Client: The target is 3-dehydroquinate dehydratase: MARVFVLNGVNLGALGTRRPEVYGTLTLGDIERRLRERFPKVGFEFRQTDYEGEMVGFVHEARESDGIVINPGAWTHYSYALHDALEAVEGVPKVEVHLSNVHAREPWRRHSVISPAVEAVVAGMGPYGYEVAVGYVLGRSEARRGDPPEVNP

The starting minibinder is: GEITFDPTDMKEPNDEKAFPLSDAEVASLLKNGAVKAVLTVRDIPNGKFAIQVDKKEKKLKVRRMAPEEDPEAIISMSADDQ

A model of the two together, with the target as the first chain:
Amino acid sequence: MARVFVLNGVNLGALGTRRPEVYGTLTLGDIERRLRERFPKVGFEFRQTDYEGEMVGFVHEARESDGIVINPGAWTHYSYALHDALEAVEGVPKVEVHLSNVHAREPWRRHSVISPAVEAVVAGMGPYGYEVAVGYVLGRSEARRGDPPEVNP
Amino acid sequence: GEITFDPTDMKEPNDEKAFPLSDAEVASLLKNGAVKAVLTVRDIPNGKFAIQVDKKEKKLKVRRMAPEEDPEAIISMSADDQ
Repeated sequence: MARVFVLNGVNLGALGTRRPEVYGTLTLGDIERRLRERFPKVGFEFRQTDYEGEMVGFVHEARESDGIVINPGAWTHYSYALHDALEAVEGVPKVEVHLSNVHAREPWRRHSVISPAVEAVVAGMGPYGYEVAVGYVLGRSEARRGDPPEVNP
Repeated sequence: GEITFDPTDMKEPNDEKAFPLSDAEVASLLKNGAVKAVLTVRDIPNGKFAIQVDKKEKKLKVRRMAPEEDPEAIISMSADDQ
């Protein structure tokens, strides 16, 4: 059974209530429920924290997993600690997710210091970007491990 | 069904994979305006993939973009990263 870490960084605990005109009304709990329904055979590790050091710890814990899907929140733009933690985890597919297109008015909001430490980025699909990111991670993990594709009954 | 794919299998421009969506999923995606995205894969040359909801077929489609395509033309939303 594939084991996938879905990591949500700073302020994402308020998803669904904060600025719903920007981020929509779905909570992280809703996203988790949808992912478990979409991928019922995956062992998900859902984690959210507002503490950078705790997120670094989650990333290190995930080095024995089959994939990391991470939405770093604002850490996207400035956390070299998170960048280095992700870079240090090798052999595990890593995907950065953003709920919205991050082409905000301030130029610094368009820059990700995290993207060089991951292999893929999904932007622009709201909560459904997580489903695409997990699908990507599972496909890459199966290819790297040489596992046969799962056959649907 | 599962949305599991390896984009390295999509070697040619406009190669596409499609995944079924329920009526509820299509409605939710359309209501929230989240019908287009871009997946960028760093280790694939010109590794940009358009992700789009096909309302008529009720499918999520992942298509390898041609090198001349503009990712910004796919994404219409602009928002804070918070």

Consultant: Every structure and binding effect we discuss is a computed prediction, not a measurement.

Client: The first step is T8I, at a binder loop threonine that grazes target R140. Is this variant worse at binding than the start?

Consultant: No, they're predicted to be comparable, so the start remains our reference, the best design so far. Isoleucine finds no lasting contact.

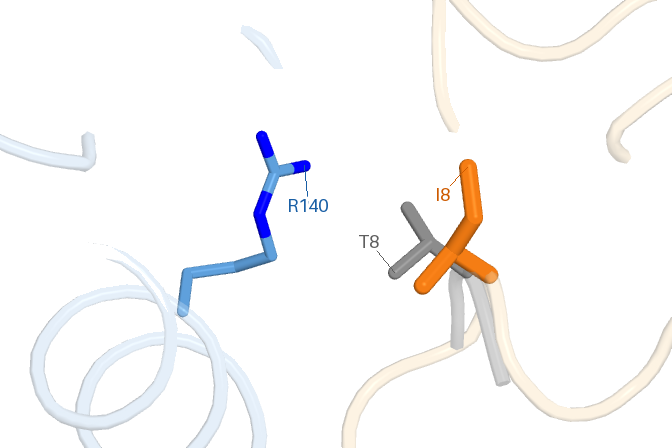
T8I beside target R140, with the old side chain gray, the new one orange and the target blue. Throughout, dashed lines are the polar contacts of just the one model drawn; some don't hold up in repeat predictions, and the text doesn't count them.

Client: Binder L21, in a loop, just brushes target R38. Would L21K make the binder better?

Consultant: Probably not; it looks far worse. No reliable bound arrangement emerges. With so little direct contact, leucine may matter mainly for the binder's own shape.

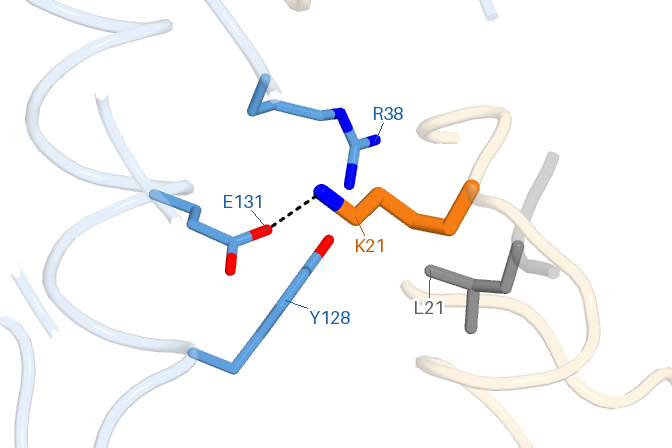
L21K with target R38, Y128 and E131.

Client: Binder V53, on the third strand, hardly reaches target M125. Does binding get worse or better with V53I?

Consultant: Most likely neither. Isoleucine rests against that methionine, but the extra methyl group apparently adds little.

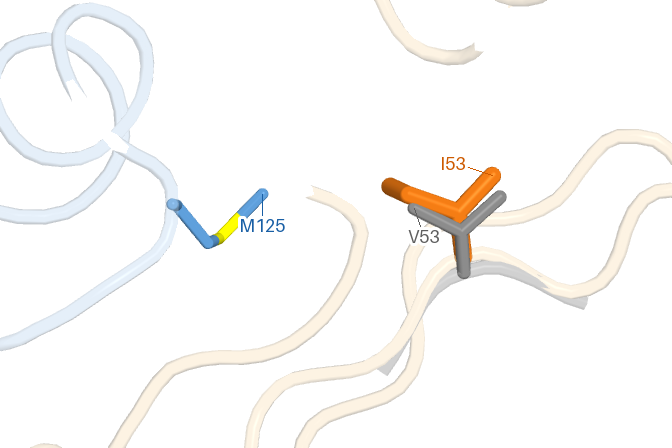
V53I with target M125.

Client: Binder loop residue F5 lies against target V132, G135 and Y136, with a backbone hydrogen bond to the glycine. Is F5E worse than the reference?

Consultant: Yes, predicted binding is far worse, with no dependable placement on the target. Glutamate probably fails because it puts a charge where the ring covers a largely nonpolar helix surface.

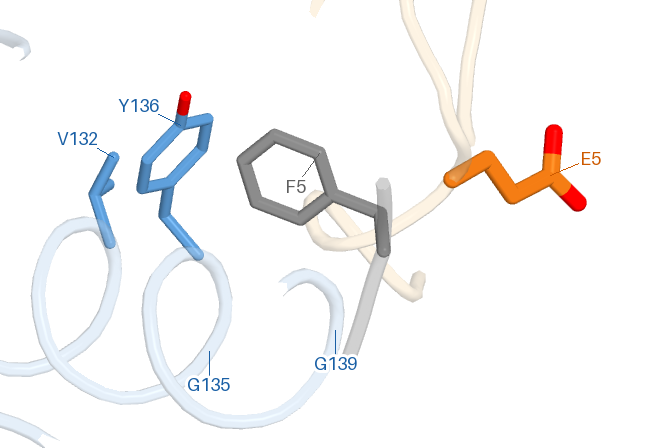
F5E with target V132, G135, Y136 and G139.

Client: Binder E72, in the second helix, skims target N101. Would E72V improve things?

Consultant: Probably not; binding looks unchanged. Valine only grazes target H103, trading one marginal contact for another.

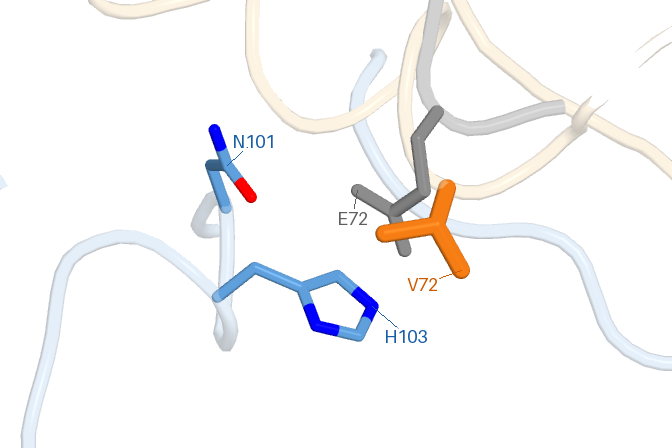
E72V with target N101 and H103.

Client: Back to binder T8 and its faint contact with target R140. Does binding get worse or better with T8Y?

Consultant: Better, most likely, and this becomes the reference. Tyrosine lies against the arginine. An aromatic face suits arginine's flat, charged group, which may be what isoleucine lacks.

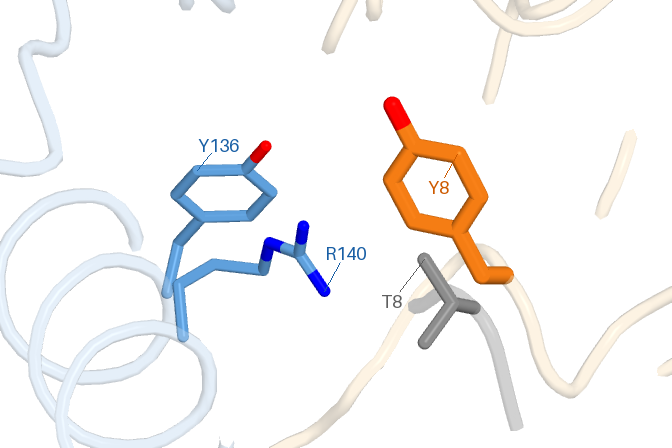
T8Y with target Y136 and R140.

Client: Binder L29, in the first helix, rests on target Y128. Is L29M worse than the reference?

Consultant: No, it's predicted to be far better, and we carry it forward. Methionine meets the same tyrosine, while binder E2 gains contact with target F39, and binder V41 with target Y136. The flexible, sulfur-bearing chain may fit the ring better and let the interface settle.

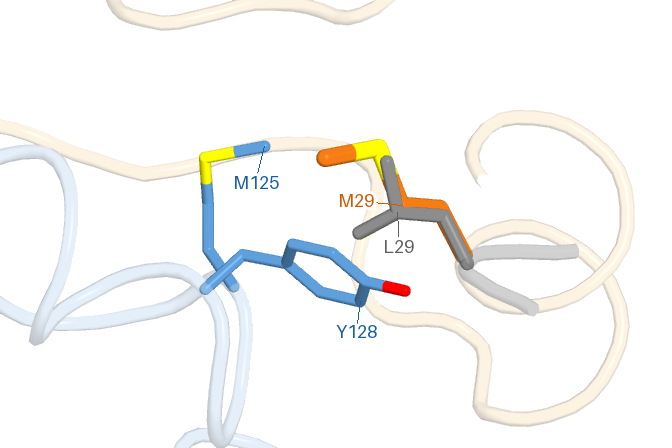
L29M with target M125 and Y128.

Client: Would L21P help, at the binder leucine that brushes target R38?

Consultant: Probably not; it looks worse. Proline still brushes the arginine, and some contacts appear elsewhere, but binder A34, A37 and I51 all lose target M125. As with lysine, I suspect that removing leucine disturbs the binder's shape.

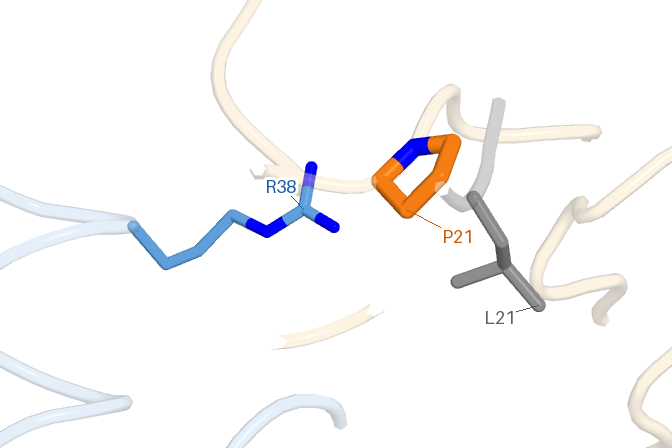
L21P with target R38.

Client: Binder loop residue T4 sits against target L138. Does binding get worse or better with T4Y?

Consultant: Worse, most likely. Tyrosine reaches target L138, G139 and E142, and binder S28 gains a hydrogen bond to target R34. These added contacts don't explain the decline.

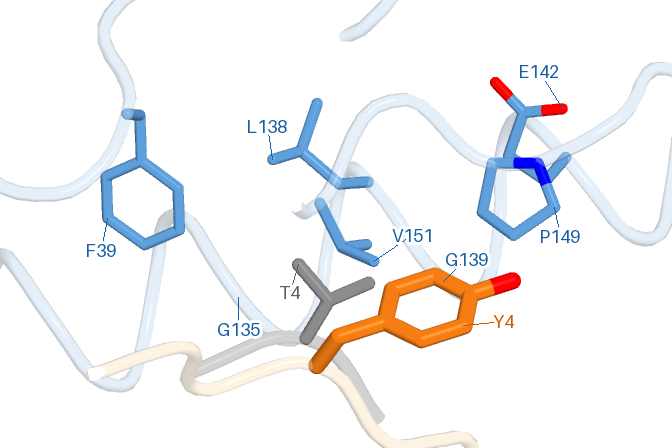
T4Y with target L138, G139, E142 and nearby residues.

Client: Binder K36, on the second strand, shares a backbone hydrogen bond with target M125. Is K36N worse than the reference?

Consultant: No, it's modelled as better and becomes the reference. Asparagine only skims target G124 and M125, and binder V41 loses target Y136, so the contacts leave the gain unexplained.

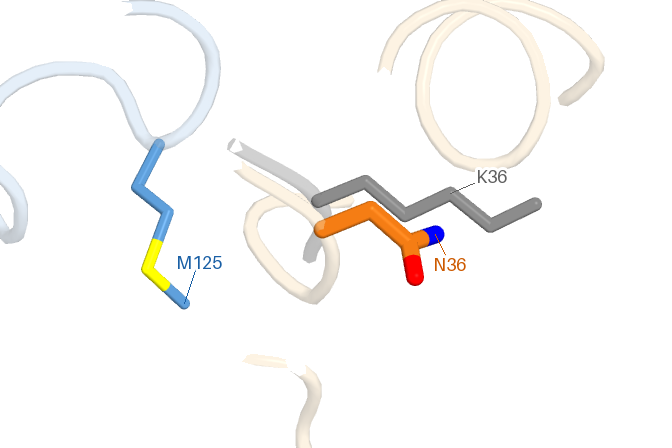
K36N with target M125.

Client: Binder E72 now leans on target H103. Would E72S make the binder better?

Consultant: Probably not; it looks unchanged. Serine has no stable target contact. Binder N36 gains a backbone hydrogen bond with target M125, and binder L39 meets target V122, perhaps compensating.

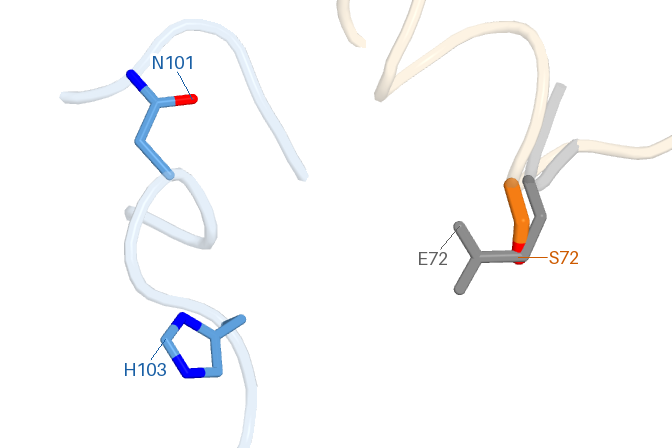
E72S with target N101 and H103.

Client: And with E72A, replacing that same glutamate against target H103, is binding worse or better?

Consultant: Most likely neither. Alanine also loses the contact, with the same gains elsewhere as serine. Together with valine, this suggests the position contributes little.

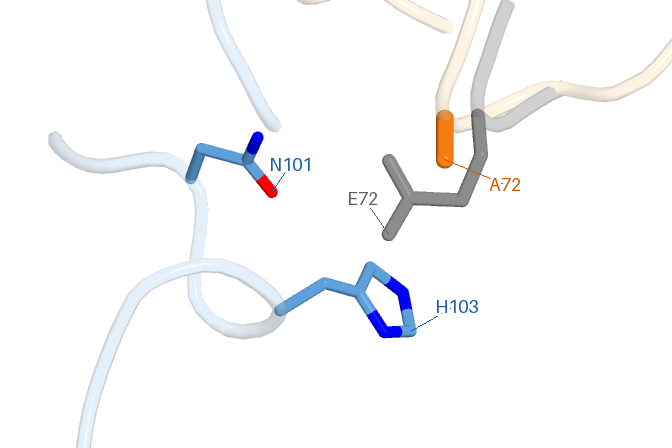
E72A with target N101 and H103.

Client: Binder loop residue A34 touches target M125 and Y128. Is A34K worse than the reference?

Consultant: No, they're expected to be comparable. Lysine keeps both contacts, plausibly through its hydrocarbon stem while the charge stays in water.

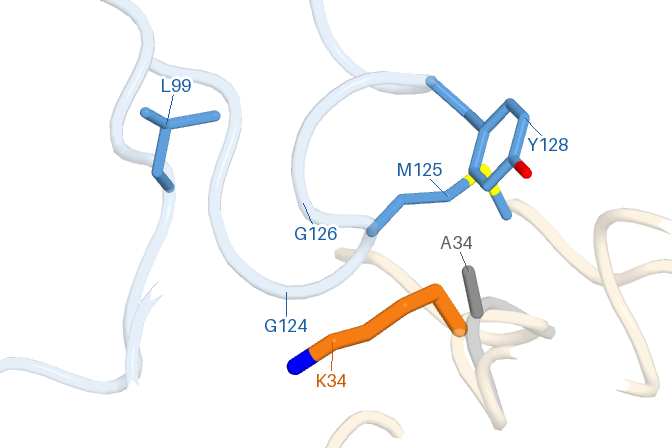
A34K with target M125, Y128 and nearby residues.

Client: Binder I3, in the opening loop, lies along target R38. Would I3D improve binding?

Consultant: Probably not; it looks worse. Aspartate touches target R38 and F39 and forms a salt bridge with the arginine, but binder G1 loses its backbone hydrogen bond to it. The charge pair may not repay that loss and the cost of stripping water from aspartate.

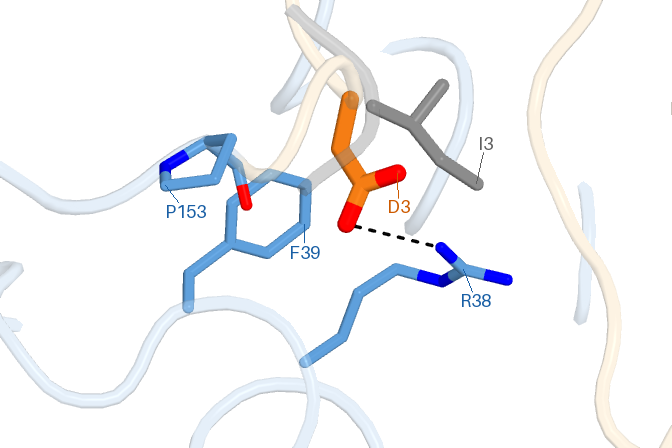
I3D with target R38, F39 and P153.

Client: Binder Y8 rests against target R140. Does binding get worse or better with Y8W?

Consultant: Most likely neither, so tyrosine stays. Tryptophan keeps that contact, binder L39 and V41 gain target Y136, and binder N36 bonds to the backbone of target M125. Either aromatic ring seems sufficient.

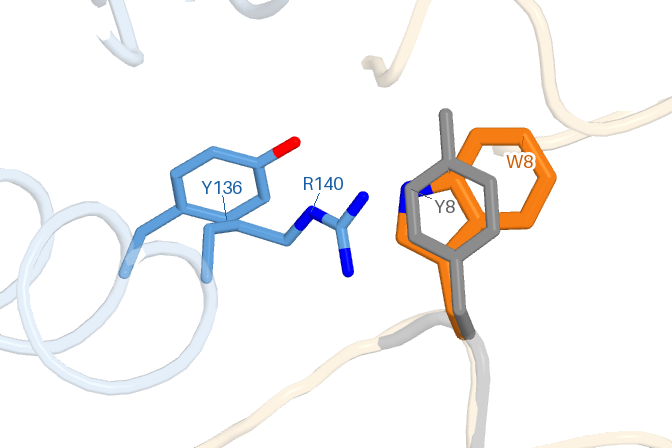
Y8W with target Y136 and R140.

Client: Binder loop residue R42 hydrogen-bonds to the backbone of target P116 and pairs backbones with target E119. Is R42D worse than the reference?

Consultant: Yes, it's predicted to be worse. Aspartate keeps the backbone pairing and touches the glutamate, but loses the bond to the proline. Its side chain cannot donate to a backbone carbonyl, and the neighboring negative charges may also repel.

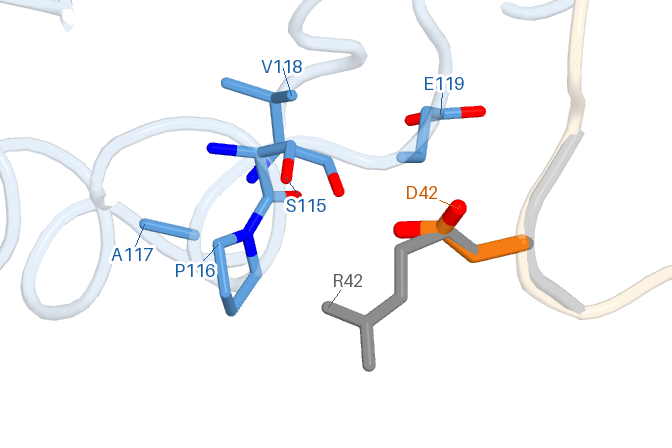
R42D with target S115, P116, A117, V118 and E119.

Client: Binder A37, on the second strand, sits against target G124 and M125. Would A37G make the binder better?

Consultant: Probably, yes, and it becomes the reference. Glycine only grazes target A123, G124 and M125, while binder V41 regains target Y136. Losing the methyl group may let the strand sit more comfortably.

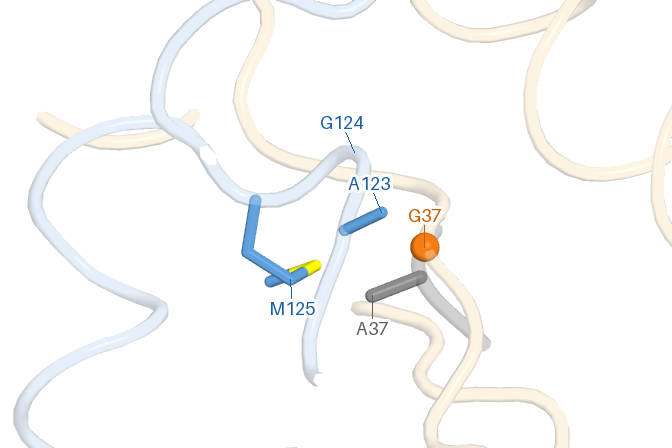
A37G with target A123, G124 and M125.

Client: Binder loop residue D6 lies against target R140 and forms a salt bridge with it. Does binding get worse or better with D6R?

Consultant: Most likely neither, so aspartate stays. Arginine instead meets target G139, A143 and P149 and hydrogen-bonds to the backbone of target D147. That may offset losing both the salt bridge and the backbone bond between binder F5 and target G135.

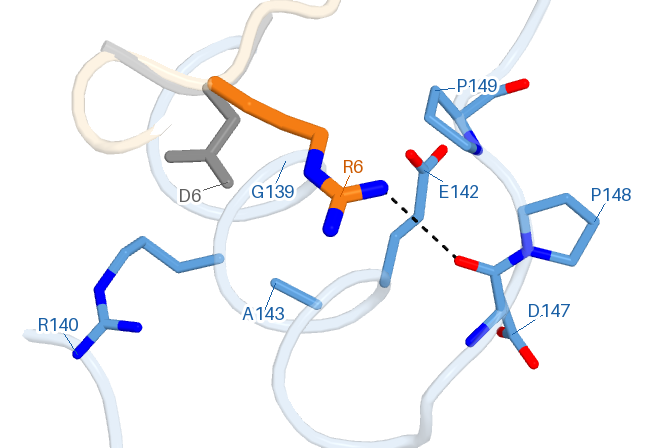
D6R with target G139, R140, A143, D147 and P149.

Client: Which design is best overall?

Consultant: T8Y/L29M/K36N/A37G, which has a confidently modelled interface and is predicted to bind far better than the start: GEITFDPYDMKEPNDEKAFPLSDAEVASMLKNGAVNGVLTVRDIPNGKFAIQVDKKEKKLKVRRMAPEEDPEAIISMSADDQ

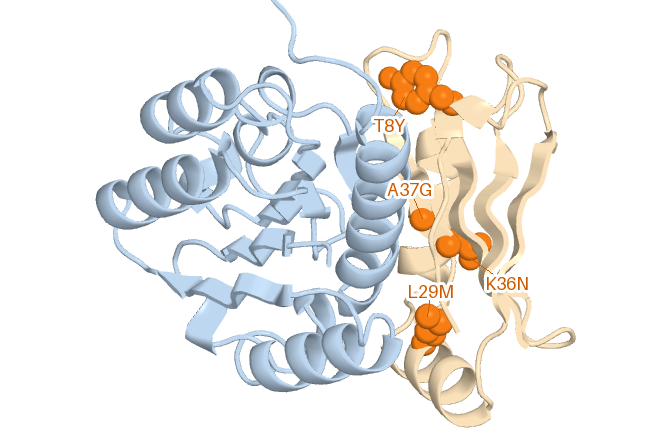
The final complex, with the target pale blue, the binder pale orange and side chains that differ from the start as orange spheres.

Client: What does this target want from a binder?

Consultant: The predictions favor a paired strand flanked by nonpolar contacts. Binder V38 and T40 make backbone hydrogen bonds with target A123 and V121, while binder I51 covers target M125 and V132. On the binder, they favor phenylalanine at 5 against the target helix, methionine at 29 against target Y128, an aromatic ring at 8 against target R140, and arginine at 42 to reach the backbone of target P116 and V118. Asparagine at 36 and glycine at 37 are also preferred, for less clear reasons.

They disfavor acidic replacements at binder positions 3, 5 and 42, tyrosine at 4, and lysine or proline in place of L21. Binder positions 6, 34, 53 and 72 tolerate the changes tried. An extra contact or salt bridge does not by itself mean better predicted binding.